The target is ADP-ribosylation factor-like protein 3 (ARL3), a small GTPase involved in delivering lipid-modified proteins to cilia. The site is an exposed strand edge, together with the neighbouring strand and an adjacent helix.

Target sequence: MGLLSILRKLKSAPDQEMRILLLGLDNAGKTTLLKQLASEDISHITPTQGFNIKSVQSQGFKLNVWDIGGQRKIRPYWRNYFENTDILIYVIDSADRKRFEETGQELAELLEEEKLSCVPVLIFANKQDLLTAAPASEIAEGLNLHTIRDRVWQIQSCSALTGEGVQDGMNWVCKNVNAKKK

Starting sequence of the 74-residue minibinder: RIIQEVPVSDDVVVVLKEEDGKNRLYIYSPDKSPVLISSDLGNSFEATPMDENSVWVEARDKKGRYFFFFIEWQ

This is the structural model for those sequences.
């Protein structure tokens, strides 16, 4: 079962889009997740003129994606995308320990945003395929995730590269979003 | 006629154009011919640069169906 099929099943109603925010520092693995998603249902690829194009019909979700650290000049404009967000997915490079403080601060600031109030948060402890990756429990302690009180949250070990753990994280999203929207 | 134009890197631009009654989405780079991403789209798109050589593009078609395009270059 692929990431795309899980995302298509998240819709809260037939006429509603599930609005998903996918964030994290640059090089956290968001591009790998998106590449894997785009590879699951490729209708046409035209590898000409130095461009490779993969297209996918989303069917019931909208995915807003950006680098927290790499897009600082446009940070004030991010608030337009926070409105009506149903799920926040935050991706962490588990092997990049020198940036744990930075990514923890960015996540804490996101969770203070009023327009993201009470939005469920899935944290992917990504790149667990690397021998140097910190376990998810170490990341949770180091970033003080246990202090999150105002929403449901989960940390999930994964590798966007191999796909391991990604479905488990998305299954958690399904359970927590659908339960709220009965 | 250009509907919308979004730079996605120093050298690469995504452009939505109205041509012959259709809205066509193109990606441009210097010294290269434009590449058609899709036709029959609506009147807007969103583009999010990913890394130095990729972009995630989201658009609706005229029937309201939502599409994603993952585009890589070298």
């Amino acid at each position: 079962m692929g990431l795309l099929s899980i995302l298509r099943k998240l819709k809260s109603a037939p006429d509603q889009e599930m609005r998903i925010l996918l964030l994290g520092l640059d090089n956290a693995g968001k591009t790998t997740l998106l590449k894997q998603l785009a590879s699951e249902d490729i209708s046409h690829i035209t590898p000409t003129q130095g461009f490779n194009i993969k297209s996918v019909q989303s069917q019931g979700f909208k995915l807003n994606v950006w680098d927290i650290g790499g897009q600082r000049k446009i940070r004030p404009y991010w608030r337009n995308y926070f409105e009506n967000t149903d799920i926040l997915i935050y991706v962490i490079d588990s092997a990049d320990r020198k940036r744990f403080e930075e990514t923890g601060q960015e996540l804490a600031e996101l969770l203070e945003e009023e327009k993201l109030s009470c939005v469920p948060v899935l944290i992917f402890a990504n790149k667990q395929d690397l021998l140097t990756a910190a376990p998810a429990s170490e990341i949770a302690e180091g970033l003080n995730l246990h202090t999150i009180r105002d929403r449901v949250w989960q940390i999930q070990s994964c590798s966007a590269l191999t796909g391991e753990g990604v479905q488990d994280g998305m299954n958690w999203v399904c359970k927590n979003v659908n339960a709220k929207k009965k | 006629r250009i509907i919308q134009e979004v730079p996605v890197s120093d050298d690469v631009v995504v452009v939505l154009k109205e041509e012959d009654g259709k809205n066509r989405l193109y990606i441009y780079s210097p010294d290269k011919s434009p590449v058609l991403i899709s036709s029959d789209l609506g009147n807007s798109f969103e583009a999010t640069p990913m890394d130095e050589n990729s972009v995630w593009v989201e658009a609706r078609d005229k029937k309201g169906r939502y599409f994603f395009f993952f585009i890589e270059w070298q």

All structures here are computed, and every effect on binding is judged from those models rather than measured.

In the starting model, the binder's seventh strand extends the target's sheet: binder Y66, F68, F70 and E72 pair through their backbones with target S58, V56, K54 and N52. On one face, binder M50 and W56 meet target L34 on the helix. On the other, binder V12, I27, V35, I71 and W73 gather around target F51. Each trial is compared with the parent, the best design up to that point, and substitutions always refer to the binder.

Trial 1, W56Y+W73Y, is predicted to impair binding severely. In the parent, W56 on the sixth strand lies against target L34 and L63, while W73 at the end of the seventh covers target F51. The variant has no reliable placement on the target. Tyrosine is smaller and more polar than tryptophan, so it may cover these hydrophobic patches poorly, though either substitution could be responsible.

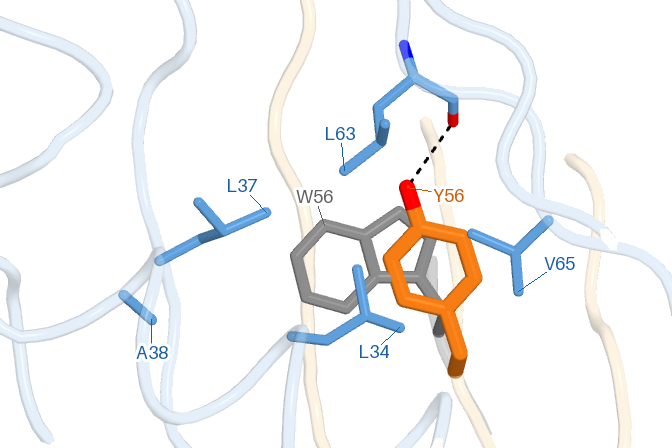
W56Y beside target L34, L63 and V65, with the old side chain in gray, the new one in orange and target residues in blue. The close-ups each come from a single predicted structure, whose polar contacts are dashed; only those that persist from model to model count as bonds in the text.

In trial 2, predicted binding after D40K+D51E is stronger. Both positions are in loops, and position 40 makes no persistent target contact with either residue. D51 only grazes target T31, whereas E51 hydrogen-bonds to the backbone of target N27 and uses its own backbone to bond to T31. Glutamate's extra methylene plausibly supplies the reach, despite bringing a negative charge near target D67. The new contacts point to E51, but the charge reversal at 40 could also contribute. Both substitutions enter the parent.

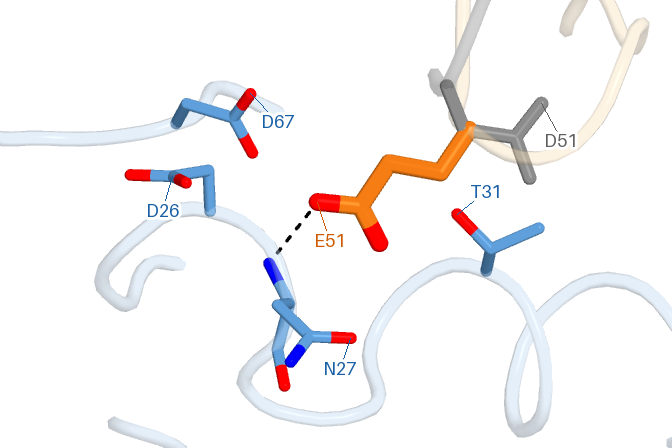
D51E with target D26, N27, T31 and D67.

Carrying I27F+F68T, the trial 3 design is probably a much weaker binder than the parent. I27, on the third strand, touches target F51. F68 sits in the paired strand, its ring against target L37, V56, S58 and F61. The variant finds no dependable binding position. Threonine suits a strand but cannot fill the space of a phenyl ring, and phenylalanine at 27 may crowd the cluster around target F51.

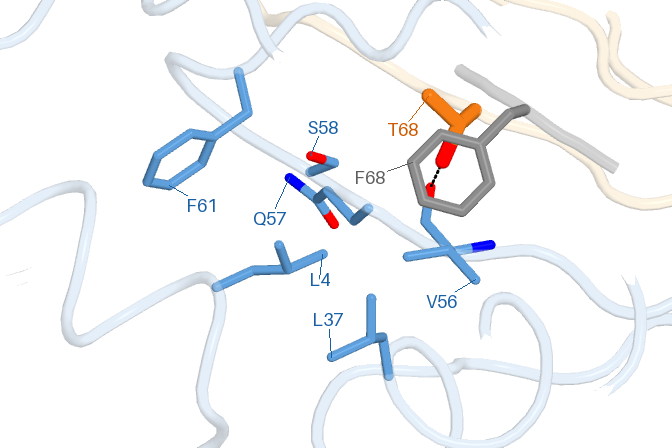
F68T among target L37, V56, S58 and F61.

The trial 4 binder, with E51L+F70D, is a far weaker predicted hit than the parent. Leucine cannot make the side-chain hydrogen bond from E51 to target N27. F70 normally rests against target T31 and K35, and aspartate replaces that broad nonpolar surface with a short, charged group that is costly to bury. The nearby lysine does not appear to compensate, since the model gives no trustworthy complex.

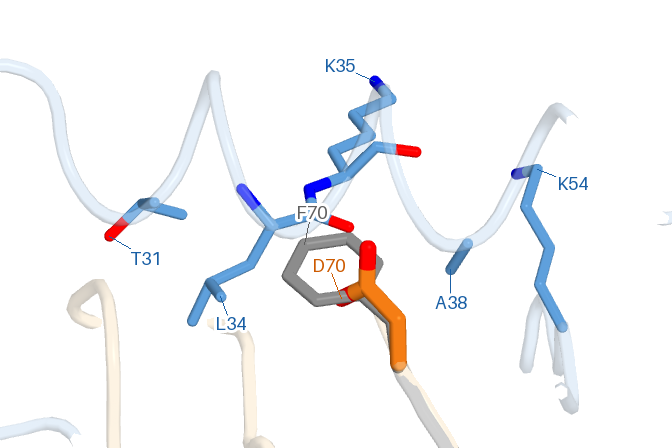
F70D, laid onto the earlier design's pose, with target T31, L34, K35 and K54.

With V35W+Y66F in trial 5, the binder is expected to bind much less tightly. V35, on the fourth strand, touches target F51, but tryptophan lies against target T46, T48 and I53 instead. F66 keeps the backbone pairing with target S58 and contacts target E17 and K62, while losing a further hydrogen bond from its backbone to S58. One reading is that the bulky indole disturbs the fit around target F51, although the loss at the other end of the strand pairing may matter too.

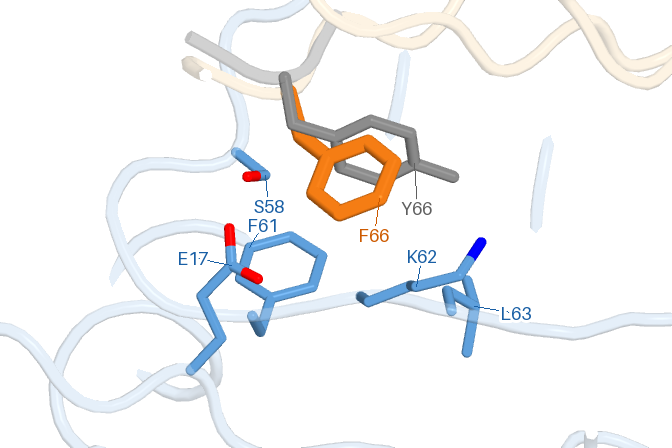
Y66F near target E17, S58, F61 and K62.

Trial 6, E46Y+R65M, is modelled as greatly impairing binding. In the parent, E46 on the fifth strand only brushes target K62 and Y81, and R65 lies along target Q57. The variant cannot be placed with confidence, and these modest contacts do not explain so large a loss. Both substitutions trade an edge charge for a more hydrophobic group, which may suit these polar surroundings poorly.

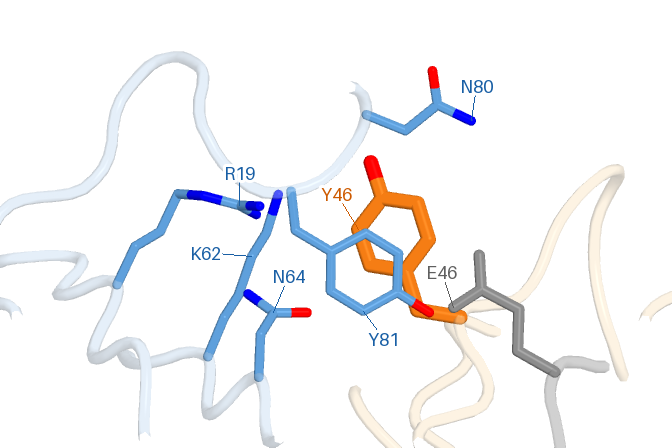
E46Y with target R19, K62, N64 and Y81.

In trial 7, computed binding after S54P+R60D is far weaker. Both positions are on the sixth strand, where S54 scarcely reaches target T31 and R60 forms a salt bridge with target E17. No convincing complex emerges. Aspartate would turn that attraction into repulsion, while proline removes a backbone NH and could distort the strand that carries W56.

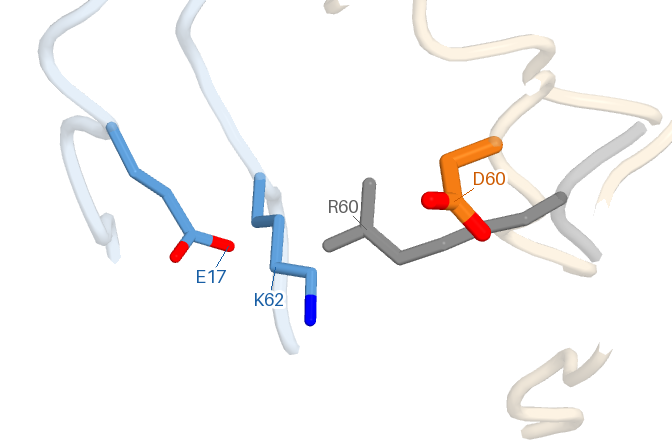
R60D beside target E17 and K62.

Carrying T48I+I71F, the trial 8 design probably binds far more weakly than the parent. T48, on the fifth strand, makes a glancing contact with target V65, and I71 fits against target F51 and I53. The variant's position on the target is uncertain. Extra hydrophobic bulk brings no benefit here, perhaps because a rigid ring does not fit at 71, or because position 48 needs its small size or hydroxyl.

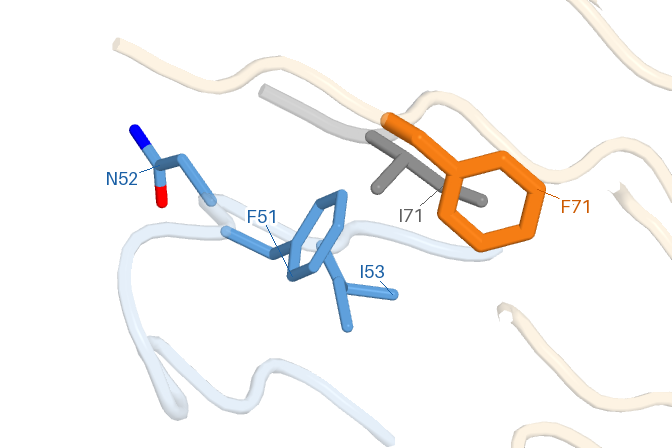
I71F against target F51, N52 and I53.

The trial 9 binder, with V35L+F68R, comes out as a much weaker hit in prediction. These substitutions alter the valine touching target F51 and the ring lying among target L37, V56 and F61, and the model settles on no reliable arrangement. Arginine would put a charge into a largely nonpolar recess. Leucine is the milder change, but it is larger than valine and less inclined to form a strand, so it cannot be assumed harmless.

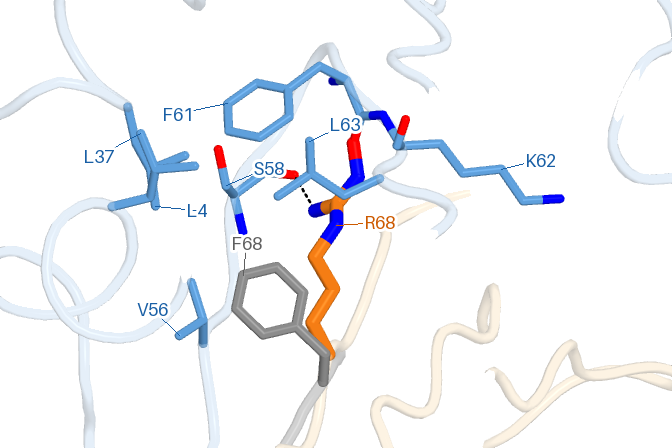
F68R among target L37, V56, F61 and L63.

With F67V+F70H in trial 10, the binder is expected to bind far less tightly. F67 lies over target Q57, and F70 faces the helix at target T31 and K35. The variant lacks a well-defined binding mode. Valine probably covers less of the glutamine, and histidine, although aromatic, is a smaller and more polar partner for the helix than phenylalanine.

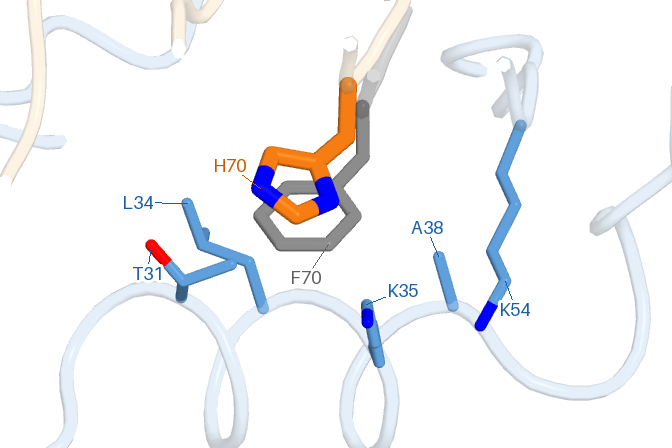
F70H with target T31, L34, K35 and A38.

Trial 11, F68Y+F70M, is predicted to impair binding. Both residues keep their backbone pairing. Y68 still touches target S58 and F61, and now contacts target L63 and hydrogen-bonds to its backbone, but it loses the side-chain contacts with target L37 and V56. M70 keeps target T31 and exchanges K35 for L34. The salt bridge from binder R60 to target E17 also disappears. Similar hydrophobic residues thus preserve the pairing, yet the new contacts apparently fail to repay those lost.

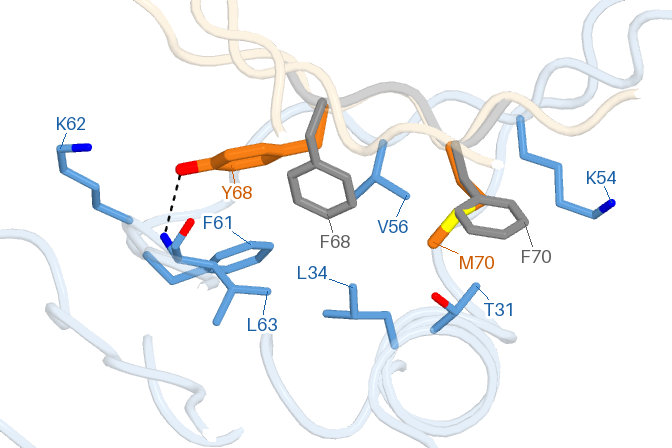
F68Y+F70M with target T31, L34, V56, F61 and L63.

In trial 12, modelled binding after E51D+R60K is weaker. Back at aspartate, position 51 loses its hydrogen bonds to target N27 and T31 and merely grazes T31. K60 has no lasting target contact, so the bridge to target E17 is gone, as is one between binder E72 and target K54. Both substitutions conserve charge while shortening the side chain, which suggests that reach and hydrogen-bond geometry matter at one or both positions.

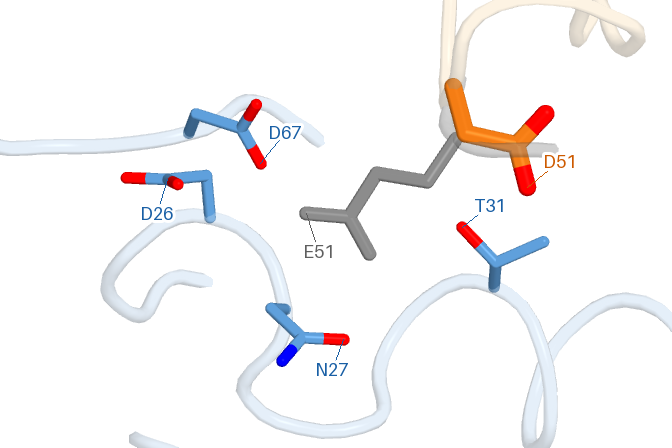
E51D with target D26, N27, T31 and D67.

Carrying I3L+F67H, the trial 13 design is probably a weaker binder than the parent. Position 3, on the first strand, has no regular contact with the target before or after, and H67 lies against target Q57 just as F67 does. The contacts therefore do not explain the loss. Histidine may be a poorer surface for the glutamine, or leucine may subtly alter the binder's own sheet.

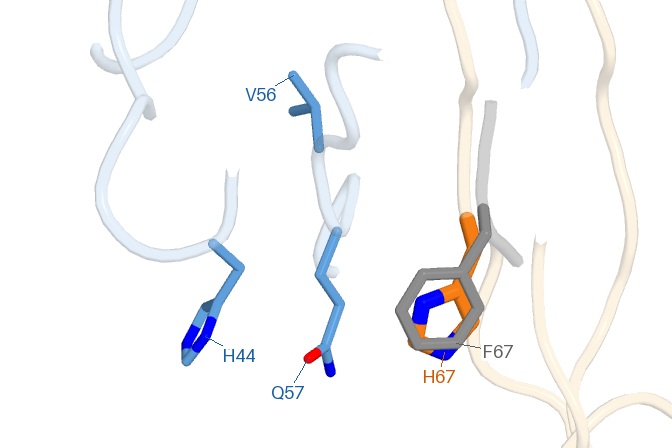
F67H near target H44, V56 and Q57.

The trial 14 binder, with R1G+E58V, is a stronger predicted hit than the parent. Neither residue at position 1 engages the target consistently. On the sixth strand, E58 gives up a salt bridge with target K62, and valine rests against that lysine instead. On the adjacent strand, binder E46 gains a hydrogen bond to target N64, and binder T48 now sits against target V65 and hydrogen-bonds to its backbone. A compact, strand-favoring valine may let this part of the sheet settle closer, though R1G is not tested separately. Both substitutions are carried forward.

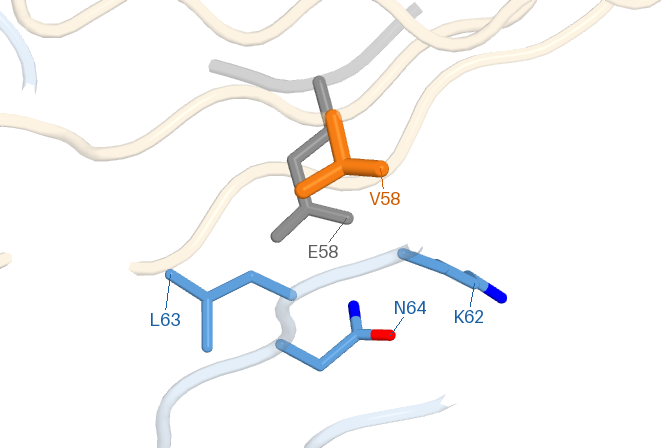
E58V beside target K62, L63 and N64.

With M50T+F70Y in trial 15, the binder is expected to bind much less tightly. M50 reaches from the fifth strand across target K30, T31, L34 and V65, and F70 meets the same helix at T31 and K35. The variant yields no credible docked structure. Threonine is probably too short to span methionine's patch, and tyrosine's hydroxyl may be hard to accommodate against the helix.

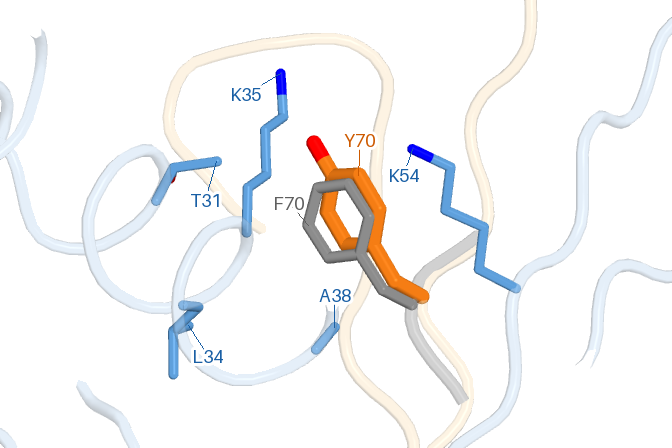
F70Y with target T31, L34, K35 and A38.

The best design overall is that of trial 14, carrying R1G+D40K+D51E+E58V. It is predicted to bind far better than the starting design, and its interface is modelled with confidence.

Final sequence: GIIQEVPVSDDVVVVLKEEDGKNRLYIYSPDKSPVLISSKLGNSFEATPMEENSVWVVARDKKGRYFFFFIEWQ

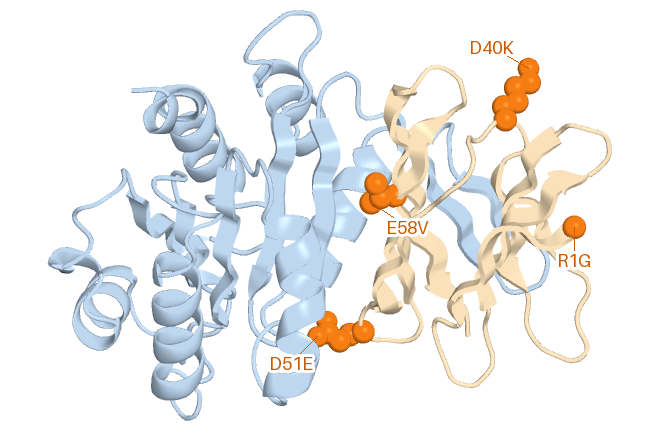
The final complex, with the target in pale blue, the binder in pale orange and the side chains that differ from the start as orange spheres.

For this target, the predictions favor a binder strand that pairs with target N52, K54, V56 and S58, supported by hydrophobic side chains on both faces. Toward the helix and the recess beside it, they favor phenylalanine at binder 68 and 70, tryptophan at 56 and a long, flexible methionine at 50. Around target F51 and I53, they favor compact aliphatic residues at binder 12, 27, 35, 37 and 71, alongside W73. Binder Y66 and F67 cover the end of the pairing near target S58 and Q57.

At the rim, the favored polar residues are those that reach a partner: binder E51 to the target N27 backbone, R60 to target E17, E72 to target K35 and K54, E46 to target K62 and N64, and T48 to the target V65 backbone. At binder 58, the better design has a small hydrophobic residue against target K62 in place of a salt bridge.

The predictions argue against charged or more polar residues at binder 68 and 70, extra bulk around target F51, shorter side chains at 50, 51 and 60, and proline within the sheet. Because every trial changes two residues together, these preferences are inferences from paired substitutions and their modelled contacts.